The target was a bacterial winged helix-turn-helix transcriptional regulator, or possibly one domain of it.

Target sequence: MLELTRPDGKTVTFNCPVEASLSVVAGKWKLVILWYLRSSILRFSELRRAMPDVTQQMLTAQLRELEADGVVKRRVYPQVPPKVEYSITEFGRTLDPLVDEMYRWGGVYIAHMRGHAEKRSRRQKR

Starting nanobody, numbered sequentially along the chain: QVQLVESGGGLVQAEGSLRLSCLVSGDIYDFNPLGWYRQAPGKQREFVARIFPNGFTNYADSVRGRFTISKDNSKKTLYLQMGSLQPEDTAVYYCRLDGYRDYWGQGTQVTVSS

The two are predicted to dock like this:
């Protein structure tokens, strides 16, 4: 069992490295956020528009957690209205292979599900 | 595998227009943001425009209002409509697909004469 102190000062406990990975990237939105940020510096509003199903409150919470884990950085430019940009940190870049594999396997899954839908449609043909 | 083939570049007079095309081959086109980047001589490659899978677009400030990015999913083609072209827009333009790997086209030259 491994006990660690996070950048925000909170203590977490892991039984294996997979649990540590999940503590950073678990949930519906965090890997999708990282996928959009891997090639782009984006404002909060741009992330919202790229992911229209996420609420403002949820996106805020997800970004704060990623920032607290040192994966994403937030930059505020003093203007009216304030410009807030998000990007991946150098440490966050170490997640790129995981994001790539999630994308690749997601494609495999989509292809599998399209095959099931096609077989169902053929059975229903007259 | 994904391949990107740009076309539509050329020589145009200032204030003229061009339409760039990028044919995207592969099965993952519909799920990826697509973008245009450009590289002028002696400069770093810079972002021009991006279109997300849901149709949302964003633009570099230098081209906002003059350029329009669009796509046709049925033709697997990304477009960049460039209007009010200026000599500063002279560059090699690259199509990019964000996704599993960094996929880039080979580029198409746009030259704007004064």
């Amino acid at each position: 069992m491994l006990e660690l102190t996070r950048p925000d000062g909170k203590t977490v406990t892991f039984n294996c490295p997979v649990e540590a990975s999940l503590s950073v990237v678990a949930g519906k939105w965090k890997l999708v956020i990282l996928w959009y940020l891997r090639s782009s510096i984006l404002r909060f509003s741009e992330l919202r528009r790229a992911m229209p199903d996420v609420t403002q409150q949820m996106l805020t919470a997800q970004l704060r957690e990623l920032e607290a884990d040192g994966v994403v950085k937030r930059r505020v430019y003093p203007q009216v209205p304030p410009k807030v940009e998000y990007s991946i940190t150098e440490f966050g870049r170490t997640l790129d292979p995981l994001v790539d594999e999630m994308y690749r396997w997601g494609g495999v899954y989509i292809a599998h599900m399209r095959g099931h839908a096609e077989k169902r449609s053929r059975r229903q043909k007259r | 595998q994904v391949q990107l083939v740009e076309s539509g570049g050329g020589l145009v007079q200032a204030e003229g227009s061009l339409r760039l095309s990028c044919l995207v081959s592969g099965d993952i086109y519909d799920f990826n943001p697509l973008g245009w980047y450009r590289q002028a001589p002696g400069k770093q490659r810079e972002f021009v425009a991006r279109i997300f899978p849901n149709g949302f677009t964003n633009y570099a400030d230098s081209v906002r209002g003059r350029f329009t990015i669009s796509k046709d999913n049925s033709k697997k083609t990304l477009y960049l409509q460039m209007g009010s072209l200026q000599p500063e827009d002279t560059a090699v333009y690259y199509c990019r697909l964000d996704g599993y790997r960094d996929y880039w086209g080979q580029g198409t030259q746009v030259t704007v004469s004064s």

All structures and binding outcomes here were predicted by computation, and none was measured in an experiment.

## Mutant 1: positions 52 and 100

The predicted verdict on swapping the binder's Phe52 to Leu and Tyr100 to Thr was essentially unchanged binding, so the starting design remained the reference, the best so far. In CDR2, Leu52 lay against the target's Tyr36 and Ala50, as Phe had. In CDR3, Tyr100 had covered the target's Asp100, Tyr103 and Arg104, while the smaller Thr reached only Tyr103.

The pose also shifted. The binder's Arg96 replaced its Asp98 as hydrogen-bond partner of the target's Ser39, and its Arg101 formed a salt bridge with the target's Asp100. These gains may have offset the lost packing.

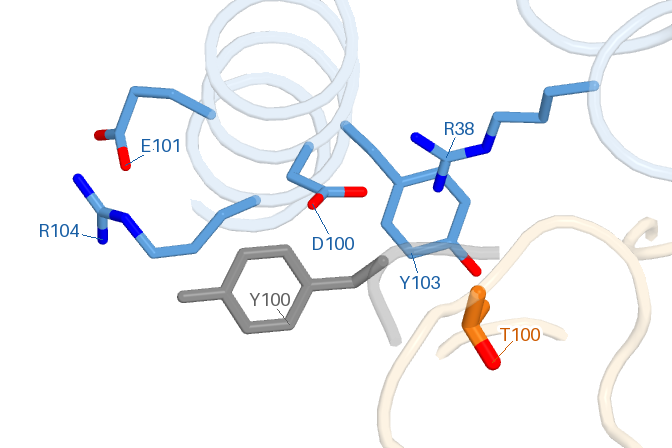
The binder's Tyr100 to Thr near target Arg38, Asp100, Glu101, Tyr103 and Arg104, with the old side chain gray, the new one orange and target residues blue. Dashes in these pictures mark polar contacts in a single prediction; the text follows the consensus of the predictions, so the two can differ.

## Mutant 2: position 54

After Asn54 to Ser, predicted binding improved, and this mutant became the reference. The shorter Ser kept this CDR2 position's hydrogen bond to the backbone of the target's Arg49 and also nestled against the target's Pro52. The binder's Arg50 gained a hydrogen bond to the backbone of the target's Ser39. A compact polar side chain probably let the loop sit closer without giving up its bond.

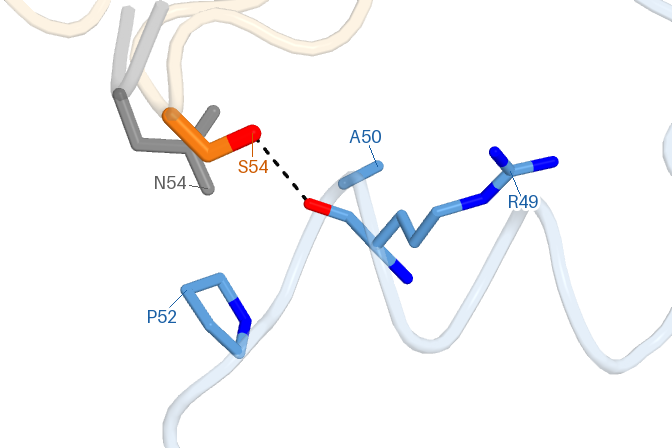
Asn54 to Ser beside target Arg49, Ala50 and Pro52.

## Mutant 3: positions 29, 99 and 100

The binder bearing Tyr29 to Glu, Gly99 to Ile and Tyr100 to Leu was predicted to engage the target less tightly than the reference. In CDR1, Tyr29 had only grazed the target's Tyr103, whereas Glu formed a salt bridge with the target's Arg114. Ile99 leaned on Tyr103 but lacked Gly's backbone hydrogen bond to the target's Arg38. Leu100 touched the target's Asp100, Tyr103 and Arg104, where the reference's Tyr100 reached just Tyr103. These mostly favorable-looking contacts did not explain the decline.

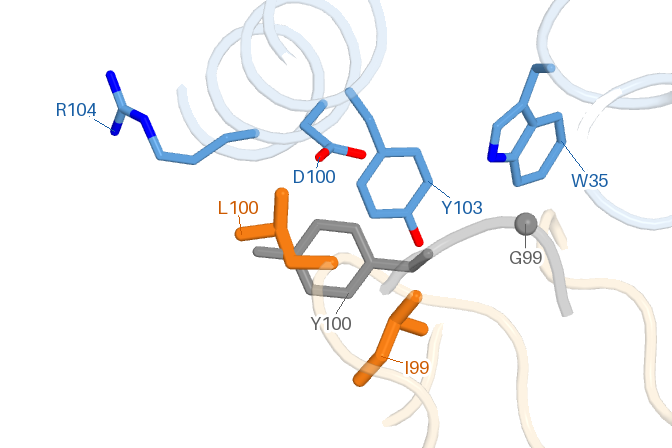
Tyr100 to Leu and Gly99 to Ile, with target Trp35, Asp100, Tyr103 and Arg104.

## Mutant 4: positions 29 and 52

Taking on Tyr29 to Gln and Phe52 to Leu brought a large predicted loss of binding, and the binder could not be placed reliably. In the reference, Phe52 rested among the target's Tyr36, Leu42 and Ala50, a largely nonpolar patch suited to an aromatic ring. Leu52 had been tolerated in mutant 1, which cast suspicion on Gln29, but that mutant had a different background and a shifted pose.

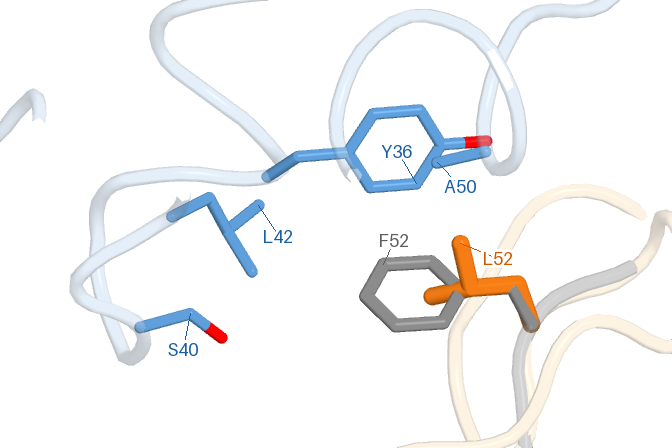
Phe52 to Leu, laid onto the reference pose, with target Tyr36, Ser40, Leu42 and Ala50.

## Mutant 5: positions 56 and 96

Phe56 to Val with Arg96 to Lys sharply weakened predicted binding and left no trustworthy pose. Phe56, in CDR2, had lain against the target's Glu46 and Arg49, while Arg96, in CDR3, only brushed the target's Ser39. Charged side chains have nonpolar stems that a flat ring can cover, so losing Phe was the likelier cause, though this pair could not establish it.

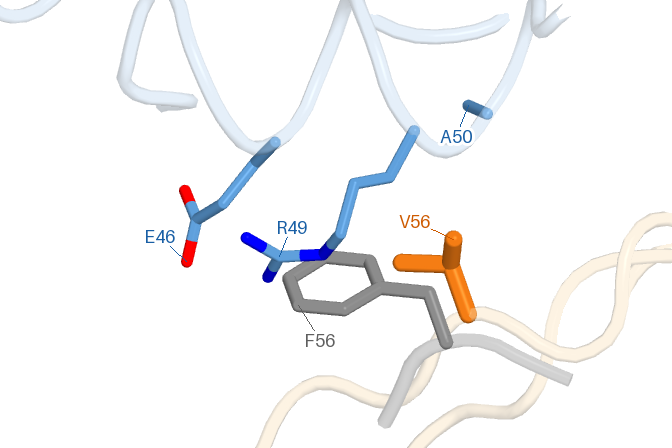
Phe56 to Val near target Glu46, Arg49 and Ala50.

## Mutant 6: position 54

The computed verdict on Ser54 to Met was greatly reduced binding, with no dependable placement of the binder. Ser had bonded to the target's Arg49 backbone and fitted against its Pro52. Met is longer and has no comparable hydrogen-bonding group. Since Asn had been workable and Ser better, the site appeared to prefer a small polar residue.

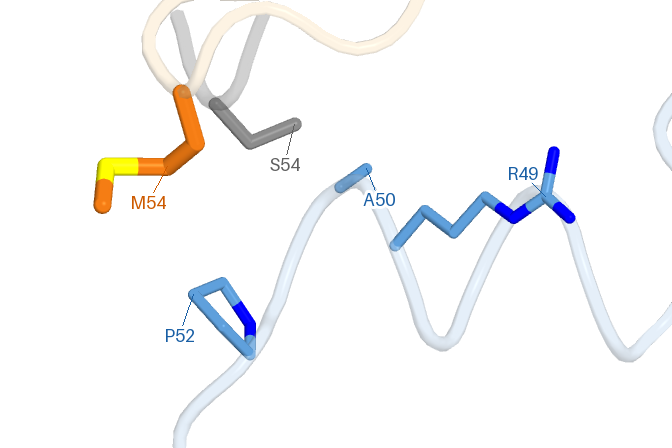
Ser54 to Met beside target Arg49, Ala50 and Pro52.

## Mutant 7: positions 32 and 99

With Asn32 to Leu and Gly99 to Ser, predicted binding fell steeply, and the pose became uncertain. Asn32, in CDR1, had both touched and hydrogen-bonded to the target's Tyr103, and a Leu side chain cannot make that bond. Ser99 added a side chain where Gly's backbone had bonded to the target's Arg38. Either swap could have been responsible.

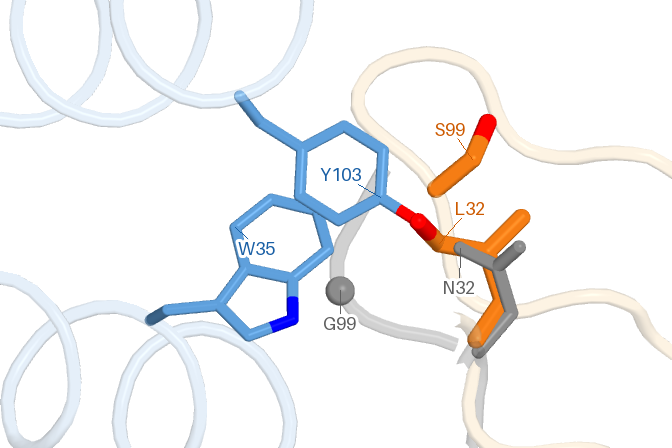
Asn32 to Leu and Gly99 to Ser, with target Trp35 and Tyr103.

## Mutant 8: positions 56, 99 and 101

A binder carrying Phe56 to Met, Gly99 to His and Arg101 to Gly was expected to hold the target far less tightly than the reference. Met56 kept contact with the target's Glu46 and Arg49 and added Leu42. His99 traded the bond to the target's Arg38 for one to the Trp35 backbone, and pressed against Trp35, Tyr36 and Arg38. Gly101 gave up the salt bridge to the target's Asp100.

Elsewhere, the binder's Pro33, Arg50 and Phe52 lost their contacts with the target's Tyr36, Ser39 backbone and Ala50, respectively. The local gains seemed to come at the expense of the wider fit.

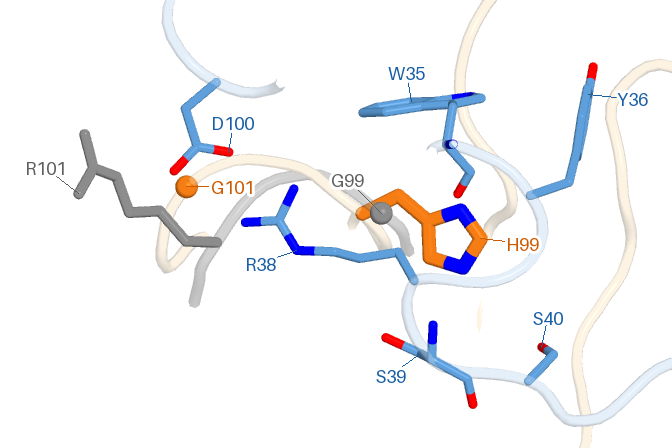
Gly99 to His and Arg101 to Gly, with target Trp35, Tyr36, Arg38, Ser39, Ser40 and Asp100.

## Mutant 9: positions 29 and 56

Adopting Tyr29 to Phe and Phe56 to Ala resulted in a predicted loss of binding. Phe29 lost even Tyr's faint contact with the target's Tyr103. Ala56 still touched the target's Arg49 but no longer reached Glu46, and the binder's Asn58 lost its hydrogen bond to that glutamate. Uncovering Glu46 was a plausible cost, although the swaps were not separated.

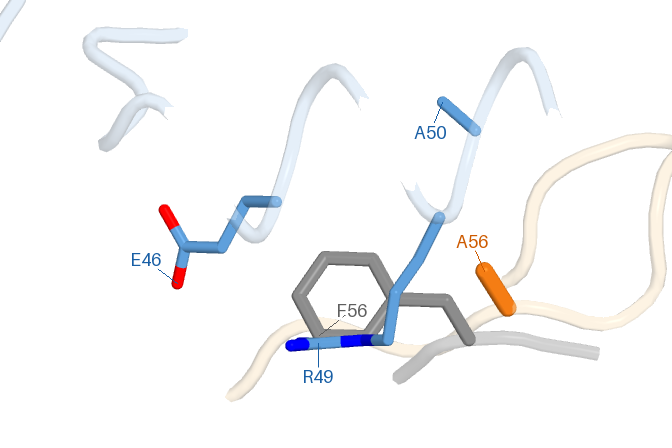
Phe56 to Ala near target Glu46, Arg49 and Ala50.

## Mutant 10: position 56

Phe56 to Trp weakened modelled binding. The larger ring kept the target's Glu46 and Arg49 and reached Ala50, while the binder's Pro53 came against the target's Tyr36. However, the binder's Asn58 again lost its bond to Glu46. The extra bulk may have disturbed how CDR2 sat, so broader contact did not mean a better fit.

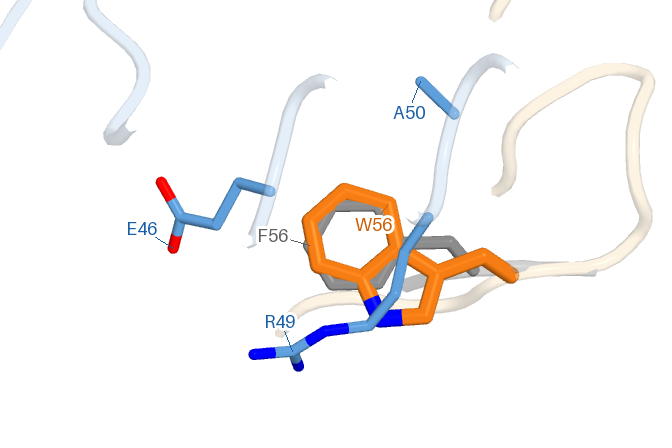
Phe56 to Trp near target Glu46, Arg49 and Ala50.

## Mutant 11: positions 29 and 32

The predicted verdict on Tyr29 to Ser with Asn32 to Arg was reduced binding. Arg32 preserved both the hydrogen bond and the packing with the target's Tyr103, and Ser29 dropped only a marginal contact there. The contacts therefore offered little explanation. Every mutant lacking Tyr29 had fared worse, perhaps because it supported the shape of CDR1, but it was never swapped alone.

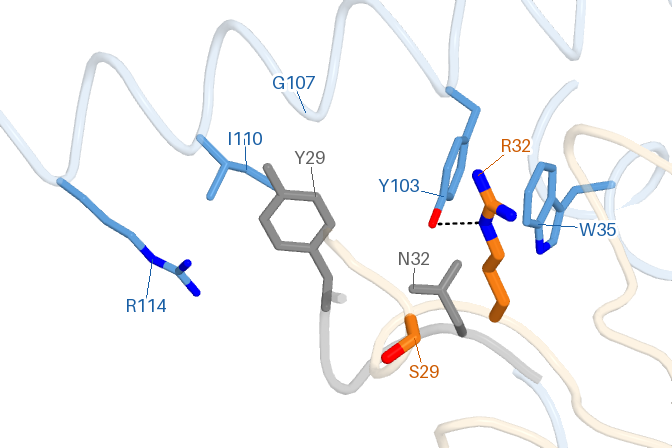
Asn32 to Arg and Tyr29 to Ser, with target Trp35, Tyr103, Gly107, Ile110 and Arg114.

## Mutant 12: positions 30, 33 and 102

After Asp30 to Glu, Pro33 to Ile and Asp102 to Val, predicted binding improved, and all were carried into a new reference. Neither Asp had touched the target consistently. In CDR1, the longer Glu30 reached the target's Arg114 to form a salt bridge, and Ile33 kept Pro's place against the target's Trp35 and Tyr36, aromatic rings that suit a hydrophobic partner. Val102, in CDR3, just skimmed the target's Ser39.

The binder's Asn32 lost its packing with the target's Tyr103, and its Arg50 lost the bond to the target's Ser39 backbone. The salt bridge was a tempting explanation for the gain, but no swap was isolated, and bridging to Arg114 from position 29 had not rescued mutant 3.

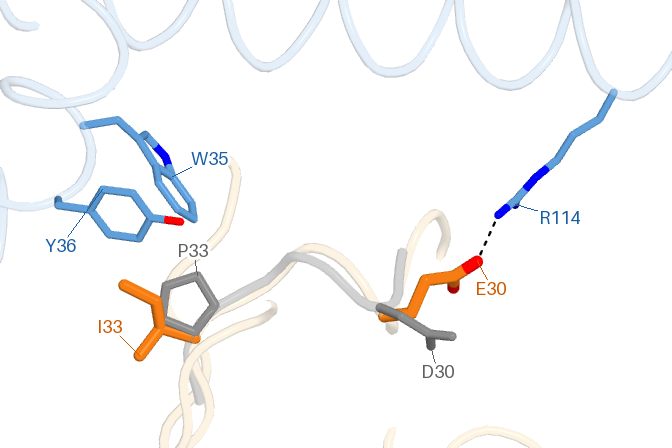
Pro33 to Ile and Asp30 to Glu, with target Trp35, Tyr36 and Arg114.

## Mutant 13: position 56

The binder with Phe56 to Leu was predicted to engage the target much less tightly than the reference. Leu held on to the target's Arg49 but not Glu46. The binder's Arg50 formed a salt bridge with Glu46 and lost its hydrogen bond to the target's Ser40. Hydrophobicity alone apparently could not replace the ring, even with a new charge pair nearby.

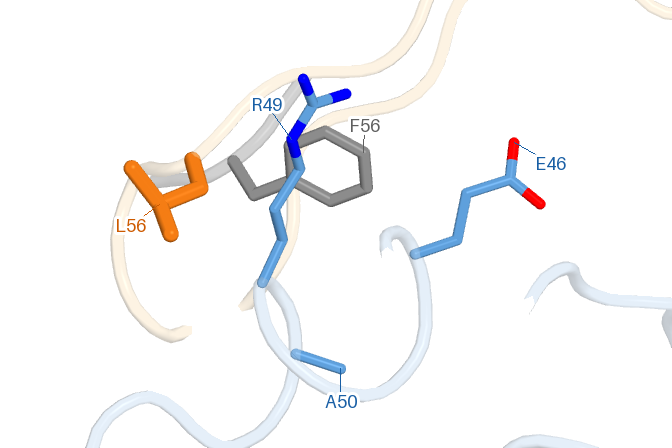
Phe56 to Leu near target Glu46, Arg49 and Ala50.

## Mutant 14: positions 50, 56 and 58

Combining Arg50 to Ser, Phe56 to Ile and Asn58 to Tyr produced a large predicted loss of binding and no credible pose. These CDR2 swaps replaced the hydrogen-bond partner of the target's Ser40, the ring over its Glu46 and Arg49, and the hydrogen-bond partner of Glu46. With so much of one loop altered, no single swap could be blamed.

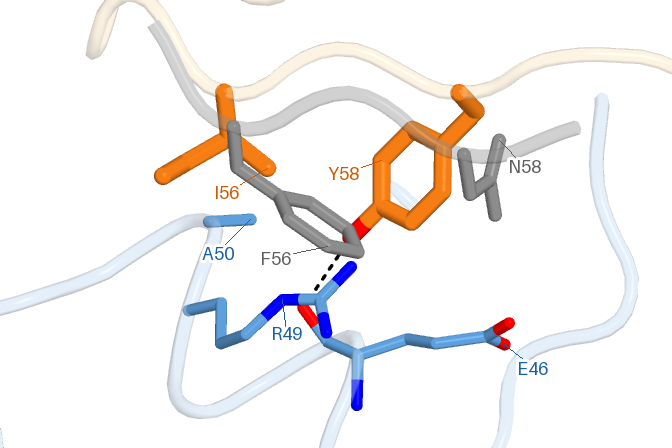
Phe56 to Ile and Asn58 to Tyr, with target Glu46, Arg49 and Ala50.

## Mutant 15: position 56

Phe56 to Val, this time alone, greatly weakened predicted binding. Val touched only the target's Arg49. The binder's Asn58 settled against the target's Glu46, but its Ser54 lost the bond to the Arg49 backbone. This supported the suspicion from mutant 5 and suggested that Phe helped position its neighbors. Size alone was not the explanation, since the Ala mutant had suffered less, albeit in another background.

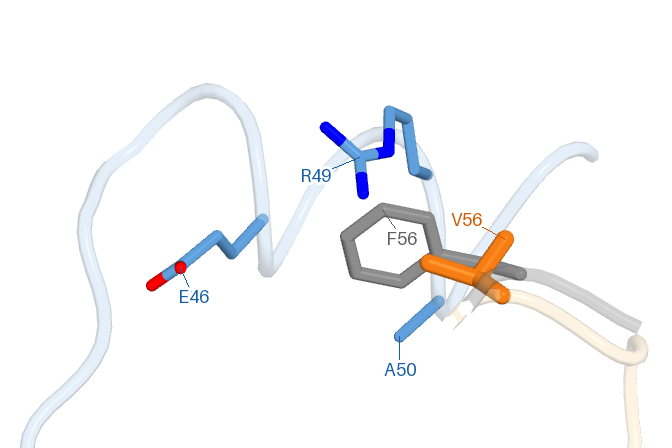
Phe56 to Val near target Glu46, Arg49 and Ala50.

## Mutant 16: positions 58 and 99

The computed verdict on Asn58 to Leu with Gly99 to Ser was improved binding, and both swaps were kept. Leu58 gave up the hydrogen bond to the target's Glu46 and only lightly touched Ser40, Leu42 and Glu46. Gly99's backbone had bonded to the target's Trp35 in this reference, whereas Ser99 rested against the target's Tyr103. The binder's Phe31 gained a backbone hydrogen bond to Tyr103, and its Ser54 and Phe56 both reached the target's Ala50.

The pair seemed to seat the binder more snugly, though neither swap could claim the credit. The Asn58 bond was evidently dispensable, so its loss was unlikely to explain mutants 9 and 10 fully. Ser99's acceptance here also made Leu32 the stronger suspect in mutant 7.

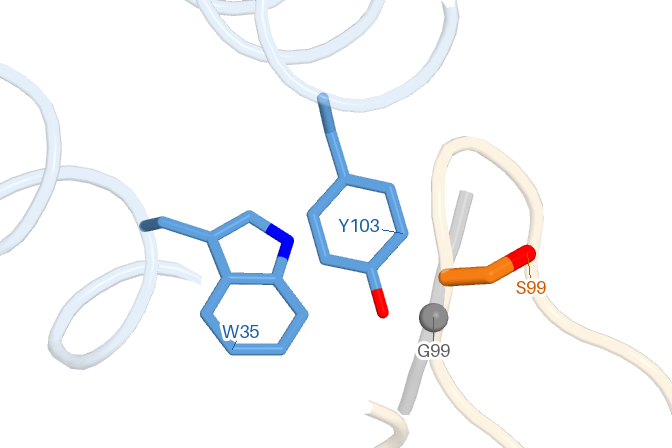
Gly99 to Ser with target Trp35 and Tyr103.

## What the predictions favored

Mutant 16 was the best design overall, with a confidently modelled interface and far better predicted binding than the start. It carried Asp30 to Glu, Pro33 to Ile, Asn54 to Ser, Asn58 to Leu, Gly99 to Ser and Asp102 to Val.

Final sequence: QVQLVESGGGLVQAEGSLRLSCLVSGDIYEFNILGWYRQAPGKQREFVARIFPSGFTLYADSVRGRFTISKDNSKKTLYLQMGSLQPEDTAVYYCRLDSYRVYWGQGTQVTVSS

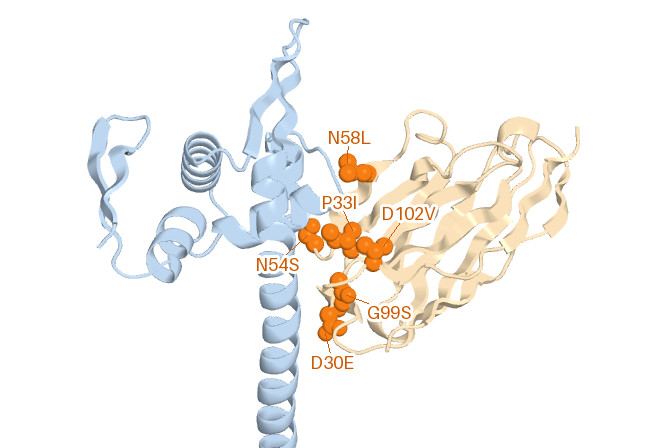
The whole final complex, with the target pale blue, the binder pale orange and side chains that differ from the start as orange spheres.

The clearest preferences lay in the binder's CDR2. The predictions favored Phe56 across the target's Glu46, Arg49 and Ala50, and a small polar residue at 54, bonded to the target's Arg49 backbone. Alongside, the binder's Phe52 covered the target's Tyr36, Leu42 and Ala50, and its Arg50 bonded to the target's Ser40.

In CDR1, the favored design placed an acid at 30 against the target's Arg114, a hydrogen-bonding residue at 32 against Tyr103, and hydrophobic side chains at 28, 31 and 33 against Tyr103 and Gly107, Ile110, and Trp35 and Tyr36, respectively. In CDR3, Asp98 bonded to the target's Ser39, a small Ser99 met Tyr103, and Tyr100 spanned the target's Asp100, Tyr103 and Arg104. These positions were never tested singly.

The predictions argued against replacing the binder's Phe56 or putting a long nonpolar residue at 54. More tentatively, they disfavored removing Tyr29, a nonpolar residue at 32 and bulk at 99.